# Reading an antibody interface on a bacterial DUF503 protein

The surface this antibody Fv covers on its target, a bacterial DUF503 domain-containing protein, is built mostly from strands, with contributions from helix and loops. It mixes acidic, basic and nonpolar side chains. All structures here are computed, and every binding outcome is a prediction rather than a measurement.

Target: MVVGVMQVELFIHGAQNLKAKRAVVKSLIGRCRARFPVSCAEVGHRDLWQRTTIGFTIVEKDEASADRILQKVIVELERSSLAEIIRQDMELIHY

Starting design: VH: QITLKESGPTLVKPTQTLTLTCTFSGFSLSTPVVQVSWIRQPPGKALEWLASIYSSDLKVYNPSLKSRLTVTKDTSKNQVVLTMTNMDPVDTATYYCARVKNMAFAYWGQGTLVTVSS VL: DIQMTQSPSSLSTSVGDRVTITCRASQDINKFLAWYQQKPGKAPKLLIYDATNLQSGVASRFSGSGSGTDFTFTISSLQPEDVATYFCQQILTLLFTFGQGTKLEIK

Predicted structure:
């Protein structure tokens, strides 16, 4: 059993206020929850207009499966016209 | 090892267009979360950021120069190209390309001095 | 635009002295500030990112502190090779801006 943990820091280049930023974050989280078997939430920079950290977790049978799904999450976030990934950190934990 | 190197003309006449190429190794713009930027420094003066390009093809320009700047990439050649139109003597500077890591310029080219003079 | 203002503009001190340089941002930039060293004729070298994080391969005598609008760069014991110009940079936004620099010399 593998637990995948990933944090992604995003820059939201179109946000002009905190309300606009929160709308983008909600959209990105909603898209990821709908398409991938992940738990995710905003975990940092909640008060910054153009920065956010979103955390992701997944449980999979092996390392290859966890990595494949988390890489697809990264691609989905990059294909968004709403934000740019400026940092990512990933850890795969065996149990 | 990560390296970057600027190439292009060292002398440009006023009104001409400057084209600079950044050739790099040790990383690729086909990899997610990669950014290359252009920065200049007039002799004896502060650094000025010009433009950035991401592996996602997002391009960001210094607002004061945006109408004169274009940045492109050729991922297969490990190159980023900066074009700056309507050069003027005040644009005389050393031009650097740099790789961004954690939003900071962690790796720099050696720089190329571009003189704009008739 | 986020303006970065450094103080002092120049500094002359002795080997072994503690050196302090300050940087002020025109608005709250959280911890998102970098410090660079630039020797004459050379490209800048990143020393510190996110206000306090020492870049790999950088000597431990260099340190940074601060958050919000006021930031401090410190050399605990000045060495002869530290003669350079030092720059701060805000790294909060993709529209990067730099301080004007502080020229450090040895008496």
């Amino acid at each position: 059993m593998v637990v995948g943990v990933m944090q992604v820091e995003l820059f939201i280049h179109g946000a002009q206020n905190l309300k606009a930023k929160r709308a983008v974050v909600k959209s990105l989280i909603g898209r990821c929850r709908a398409r991938f078997p992940v738990s995710c939430a905003e975990v940092g920079h909640r008060d910054l207009w153009q920065r956010t950290t979103i955390g992701f977790t997944i449980v999979e049978k092996d390392e290859a499966s966890a990595d494949r799904i988390l890489q697809k999450v990264i691609v989905e976030l990059e294909r968004s016209s709403l934000a740019e990934i400026i940092r990512q950190d990933m850890e795969l934990i065996h149990y | 090892q990560i390296t970057l190197k600027e190439s292009g003309p060292t002398l440009v006449k006023p009104t001409q267009t400057l084209t600079l190429t950044c050739t790099f190794s040790g990383f690729s713009l086909s990899t997610p979360v990669v950014q290359v930027s252009w920065i200049r420094q007039p002799p004896g003066k502060a650094l000025e950021w010009l433009a950035s390009i991401y592996s996602s093809d997002l391009k960001v320009y210094n607002p004061s120069l945006k109408s004169r700047l274009t940045v492109t990439k050729d991922t297969s050649k490990n190159q980023v190209v900066l074009t700056m139109t309507n050069m003027d003597p005040v644009d005389t500077a050393t031009y650097y390309c740099a790789r961004v890591k954690n939003m900071a310029f962690a790796y720099w080219g050696q720089g190329t001095l571009v003189t704009v003079s008739s | 635009d986020i303006q970065m203002t450094q103080s002092p503009s120049s500094l002359s001190t002795s080997v072994g002295d503690r050196v302090t340089i300050t940087c002020r941002a025109s608005q709250d930039i959280n911890k998102f500030l970098a410090w660079y060293q630039q020797k004459p004729g050379k490209a800048p070298k990143l020393l510190i990112y996110d206000a306090t994080n020492l870049q790999s391969g950088v000597a431990s005598r260099f340190s940074g502190s601060g958050s919000g609008t006021d930031f401090t760069f410190t050399i605990s014991s000045l060495q002869p090779e530290d003669v350079a110009t030092y720059f701060c940079q805000q790294i909060l936004t993709l529209l990067f801006t730099f301080g004007q620099g502080t020229k450090l010399e040895i008496k």

H: and L: mark the binder's heavy and light chains, each numbered sequentially, and unprefixed residues belong to the target. Each step is compared with the reference, the best design so far.

## Contacts on both chains

Q: Step 1 combines H:Y54->R and L:F32->W. Is the variant affinity-enhancing, affinity-reducing or neutral?

A: Affinity-reducing, by prediction. In the reference, H:Y54 rests against E84, and L:F32 against H45, L48 and R51. The variant cannot be placed reliably on the target, so contacts do not explain the loss, and neither mutation can be singled out.

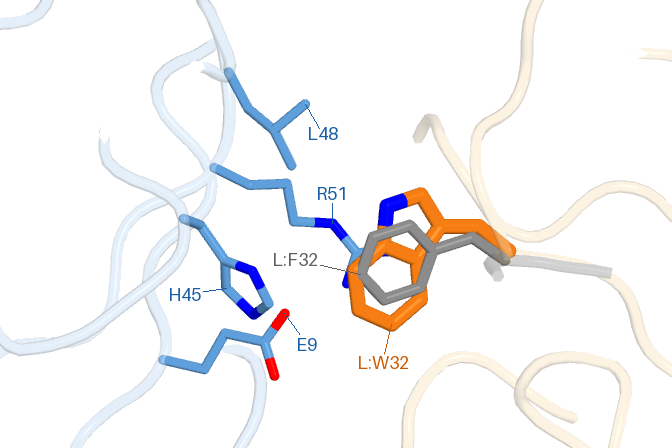
L:F32->W is shown with the old side chain in gray, the new one in orange, and target residues E9, H45, L48 and R51 in blue. Only one of the repeated predictions is pictured each time, with dashes for its possible hydrogen bonds; only those that persist from model to model count as bonds in the text.

Q: Before L:L94->W goes on the order sheet as step 2, does it hurt binding?

A: Yes, predicted binding suffers. This CDR-L3 leucine makes a nonpolar contact with F11. Tryptophan may be too bulky there, though without a dependable model of the complex that remains a guess.

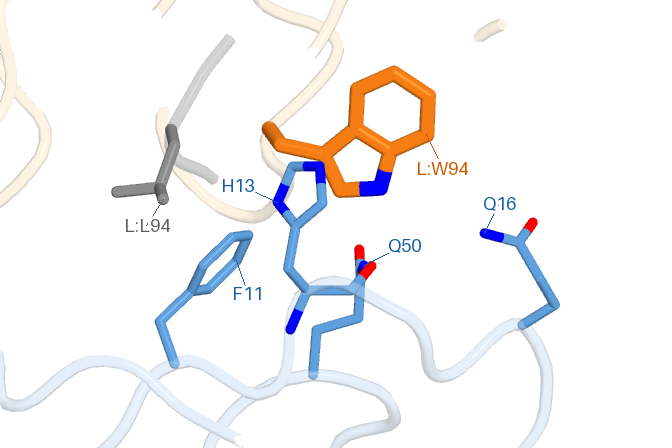
L:L94->W is drawn with target residues F11, H13, Q16 and Q50.

Q: Does step 3, H:P32->N with H:Y54->N, weaken binding?

A: Yes, it is predicted to. H:P32 in CDR-H1 lies against E78, and H:Y54 in CDR-H2 against E84. Trading both rings for polar amides may cost that packing, but the variant's placement is uncertain. The starting design remains the reference.

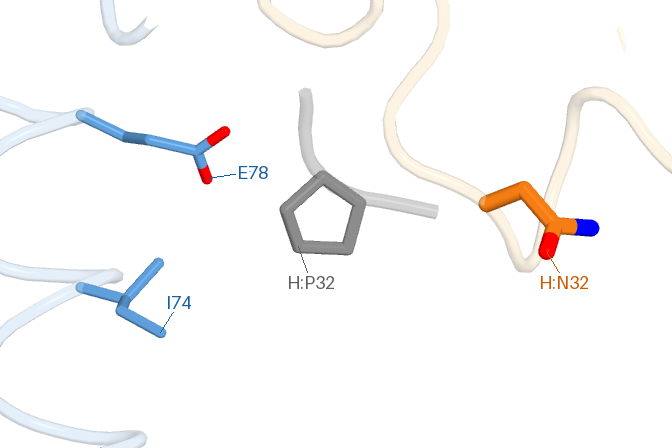
H:P32->N is laid onto the earlier design's pose beside target residues I74 and E78.

## Heavy-chain loops facing E78 and E84

Q: How would you classify step 4, H:V33->G: enhancing, reducing or neutral?

A: It enhances predicted affinity. Valine sits against the strand residues I85, I86 and Q88, whereas glycine only grazes E78 and I85. Meanwhile, H:S56 gains contact with E78. Removing a branched side chain from CDR-H1 may let the neighboring loop settle more comfortably. The mutation is carried forward.

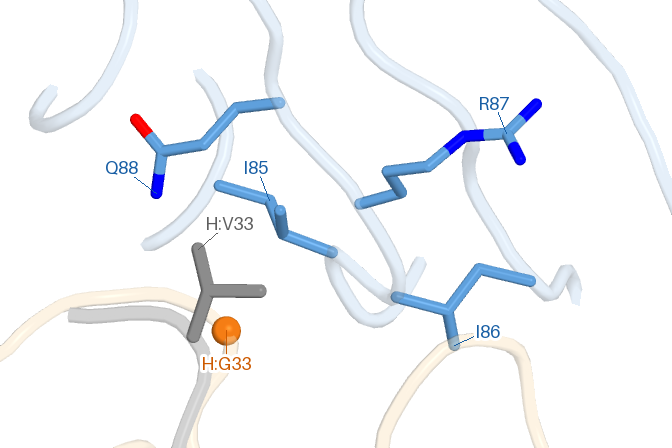
H:V33->G appears with target residues I85, I86, R87 and Q88.

Q: Step 5 would put H:Y54->F on the order sheet. Does it hurt binding?

A: No, it helps predicted binding greatly. Both rings lie against E84, and H:S56 loses its packing against E78, so the contacts do not explain the gain. One possibility is that tyrosine's hydroxyl is costly to shield from water, while phenylalanine fits without that penalty. H:F54 joins the reference.

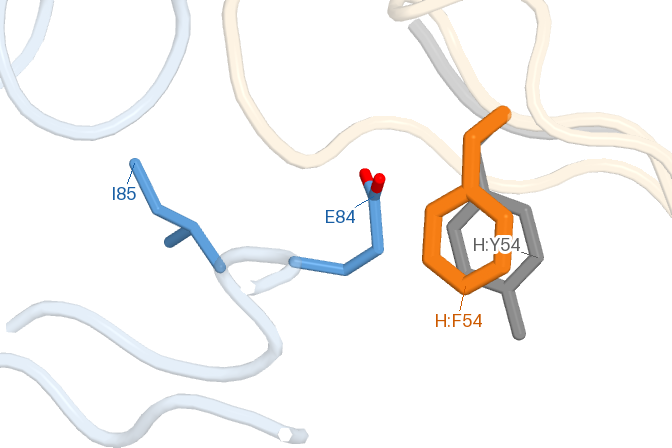
H:Y54->F is shown beside target residues E84 and I85.

Q: Does pairing H:F54->N with H:S56->K in step 6 weaken binding?

A: Yes, computed binding weakens. Asparagine only brushes H13 and E84. H:S56 hydrogen-bonds to E84 and, through its backbone, to E78; lysine instead forms a salt bridge with E78 and hydrogen bonds to the backbone of E78, S80 and A83.

Elsewhere, H:P32 leaves I74, H:L58 leaves E84, and H:S55 loses its hydrogen bond to E78. The new polar contacts apparently cannot repay these losses and the missing ring.

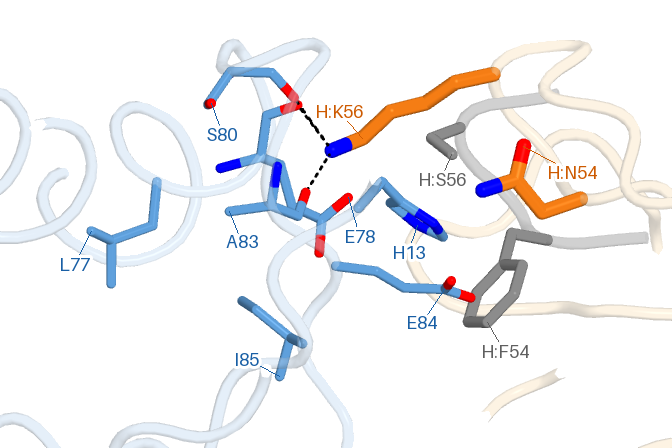
H:F54->N and H:S56->K appear with target residues including H13, E78, S80, A83 and E84.

Q: Step 7 makes H:F54->S and H:S55->D. Is affinity enhanced, reduced or unchanged?

A: Predicted affinity is greatly reduced. Serine replaces the ring's packing with a hydrogen bond to E84. At H:55, a hydrogen bond to E78 gives way to a negative charge near both E78 and E84, and H:S56 loses its backbone bond to E78. Repulsion and lost packing are both plausible causes, and this step cannot separate them.

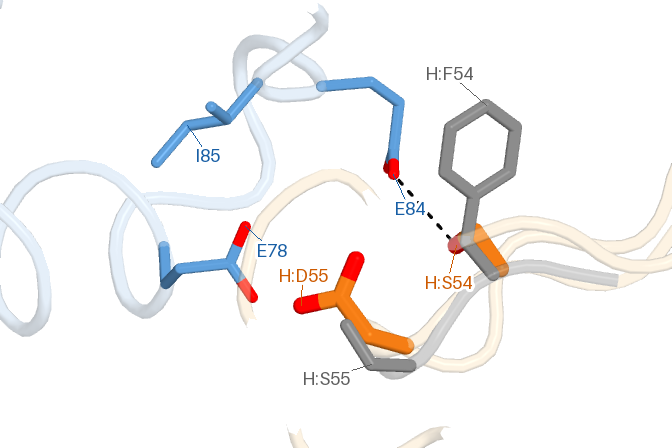
H:F54->S and H:S55->D are drawn with target residues E78, E84 and I85.

Q: Before ordering step 8, H:G33->E with H:S56->R, should we expect binding to suffer?

A: Yes, it is expected to suffer badly. Where glycine makes little contact, glutamate presses against I86 and hydrogen-bonds to the Q88 backbone. Arginine replaces serine's hydrogen bonds with an E84 salt bridge, packing against E78 and a bond to the E78 backbone. These favorable-looking contacts leave the loss unexplained, though either position may prefer a small residue. The reference keeps H:G33 and H:S56.

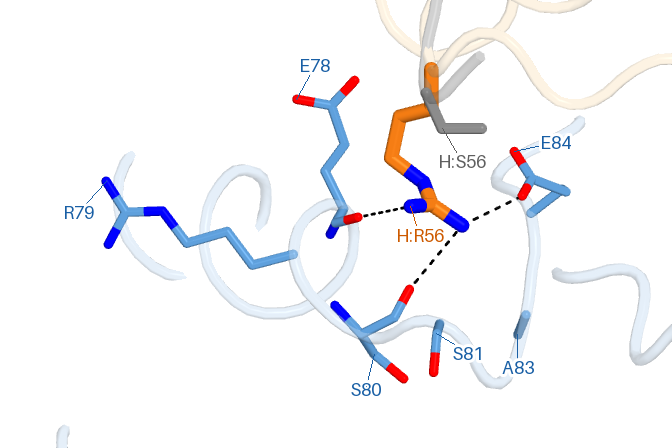
H:S56->R is shown among target residues E78, R79, S80, S81, A83 and E84.

## Loops around F11 and R51

Q: Does L:L94->Y in step 9 weaken binding?

A: Yes, sharply, according to the prediction. Tyrosine keeps leucine's contact with F11 and also reaches H13, so lost contact is not the explanation. Together with the tryptophan result, this suggests that a large aromatic ring fits here less well than leucine.

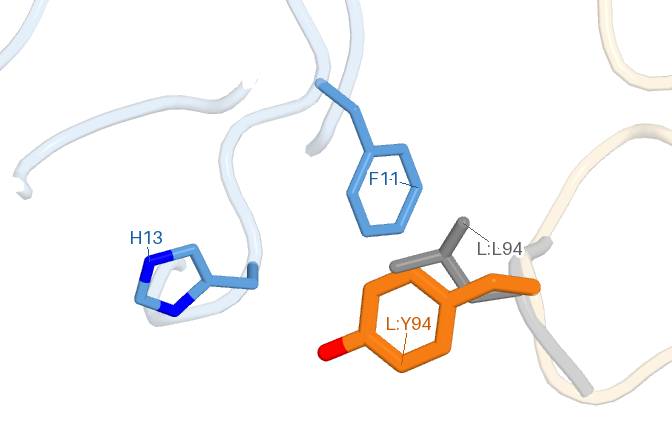
L:L94->Y appears beside target residues F11 and H13.

Q: Is step 10, L:F32->T, affinity-enhancing, affinity-reducing or neutral?

A: Strongly affinity-reducing, as modelled. The CDR-L1 phenylalanine lies against L48 and R51, while the shorter threonine scarcely reaches R51. On the other chain, H:S55 and H:S56 lose their hydrogen bonds to E78. The ring may therefore help orient the whole Fv as well as fill local space.

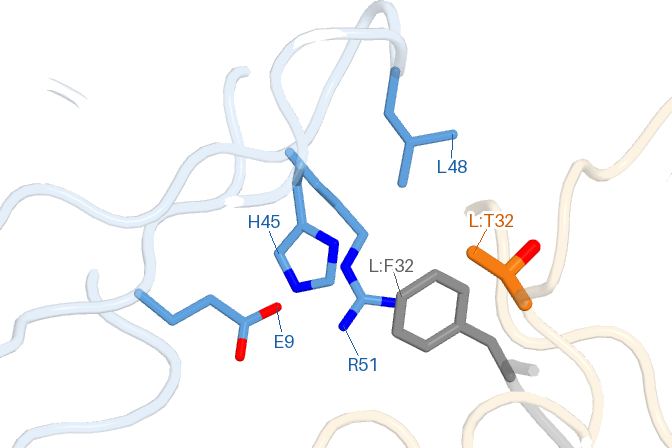
L:F32->T is drawn with target residues E9, H45, L48 and R51.

Q: If step 11, L:L92->V, goes on the order sheet, does binding pay a price?

A: Yes, predicted binding drops. L:L92 hydrogen-bonds to R51 through its backbone. Valine loses that bond and only skims F11 and R51, although H:S56 gains contact with E78. Valine branches closer to the main chain, which could alter the shape of CDR-L3: even a backbone contact can depend on the side chain.

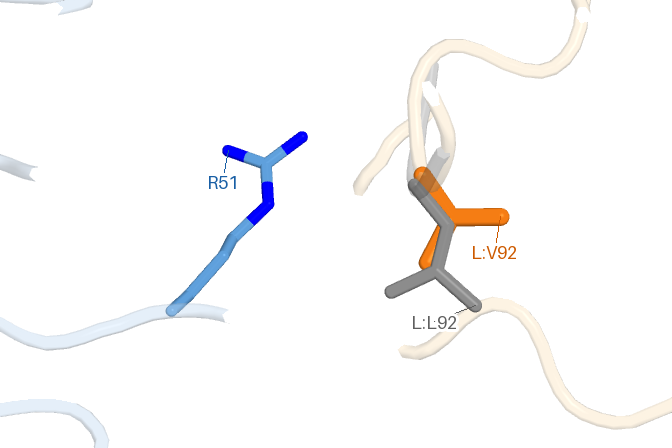
L:L92->V is shown with target residue R51.

Q: Does step 12, H:M103->D, weaken binding?

A: Yes, the computed loss is large. In the reference, this CDR-H3 methionine nestles against F11 and I86. A short, charged aspartate probably suits those nonpolar neighbors poorly, but its own contacts cannot be assigned with confidence. The reference is unchanged.

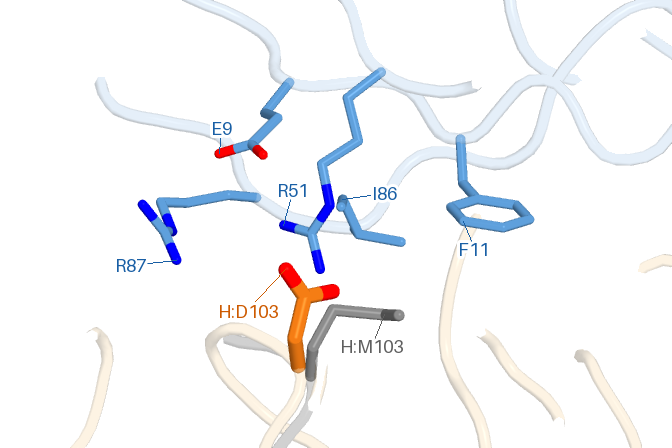
H:M103->D is laid onto the earlier design's pose with target residues E9, F11, R51, I86 and R87.

## CDR-H2 and CDR-L3

Q: Step 13 joins H:S55->R with H:L58->F. Does it count as enhancing, reducing or neutral?

A: Enhancing, for predicted affinity. Arginine turns serine's hydrogen bond with E78 into a salt bridge, and phenylalanine keeps leucine's contacts with H13 and E84. H:P32 leaves E78 and gains a backbone hydrogen bond to Q88, while H:S56 exchanges its backbone bond to E78 for packing. Charge pairing, a broader flat side chain or both could be responsible. The two mutations enter the reference together.

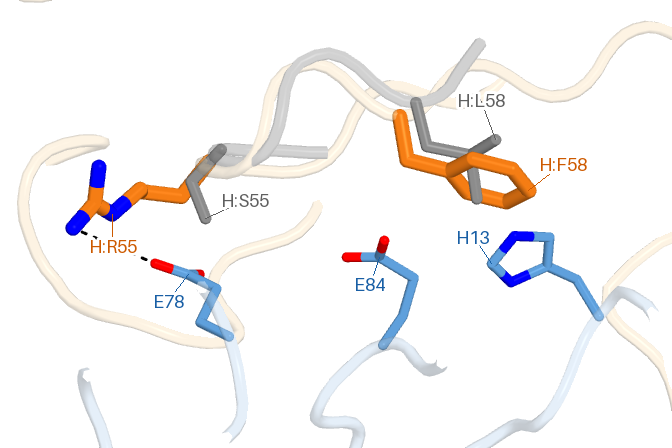
H:S55->R and H:L58->F appear with target residues H13, E78 and E84.

Q: Before H:S56->G is ordered for step 14, does it hurt binding?

A: Yes, predicted binding suffers severely. Serine touches E78 and hydrogen-bonds to E84, whereas glycine holds no lasting contact. H:G33 gains a backbone bond to E78, but H:P32 loses its bond to Q88. Since the lysine and arginine variants also fall short, albeit with other mutations, a small hydrogen-bonding side chain seems to fit best.

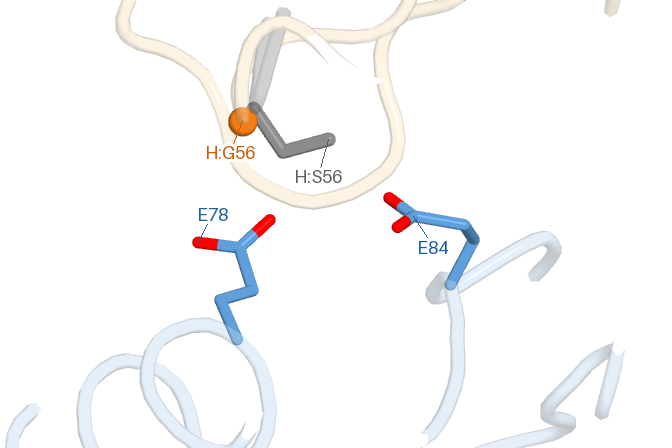
H:S56->G is drawn beside target residues E78 and E84.

Q: Does step 15, L:L92->H with L:L94->G, weaken binding?

A: Yes, by a wide predicted margin. Histidine loses the backbone bond to R51 and only brushes F11, L48 and R51. Glycine gives up leucine's packing against F11 for faint contact with F11 and Q50.

The heavy chain adjusts too: H:F54 reaches F11, H:P32 trades I74 and Q88 for E78, and H:S56 stops packing against E78. The two leucines may help seat the whole binder, though their shares cannot be separated here.

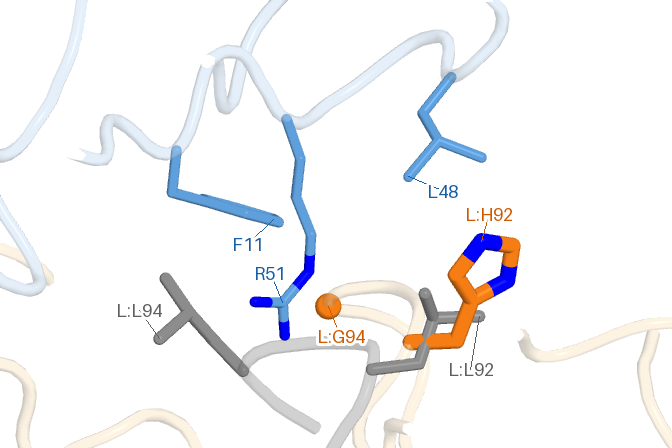
L:L92->H and L:L94->G are shown with target residues F11, L48 and R51.

## The whole interface

The best design overall comes from step 13 and carries H:V33->G, H:Y54->F, H:S55->R and H:L58->F. It is predicted to bind far better than the start, with moderate confidence in the modelled interface.

Final design: VH: QITLKESGPTLVKPTQTLTLTCTFSGFSLSTPGVQVSWIRQPPGKALEWLASIFRSDFKVYNPSLKSRLTVTKDTSKNQVVLTMTNMDPVDTATYYCARVKNMAFAYWGQGTLVTVSS VL: DIQMTQSPSSLSTSVGDRVTITCRASQDINKFLAWYQQKPGKAPKLLIYDATNLQSGVASRFSGSGSGTDFTFTISSLQPEDVATYFCQQILTLLFTFGQGTKLEIK

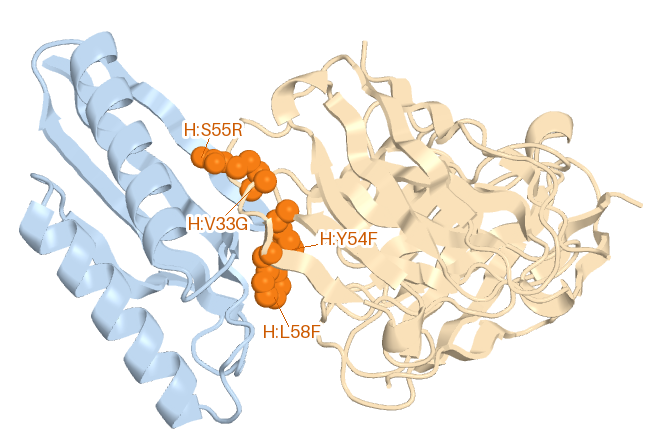
The final complex shows the target in pale blue and the binder in pale orange, with side chains that differ from the start as orange spheres.

Around the acidic E78 and E84, the predictions favor phenylalanine at H:54, a small hydrogen-bonding serine at H:56, and glycine over valine at H:33. They also favor a positive arginine at H:55 with an aromatic H:F58, a benefit seen only as a pair. H:P32 adds contacts with I74 and Q88, and the untested H:N102 hydrogen-bonds to R87.

Around F11, L48, R51 and I86, they favor well-fitted nonpolar side chains: phenylalanine at L:32, methionine at H:103 and leucine at L:94. L:I91 and L:L92 hold R51 through backbone hydrogen bonds.

The predictions discourage aspartate at H:103, large aromatics at L:94, valine at L:92, and shrinking L:F32 or H:S56. Paired mutations also argue, less directly, against acidic residues at H:33 or H:55, polar replacements for H:F54, and long basic side chains at H:56. Extra contacts alone are a poor guide to predicted affinity on this target.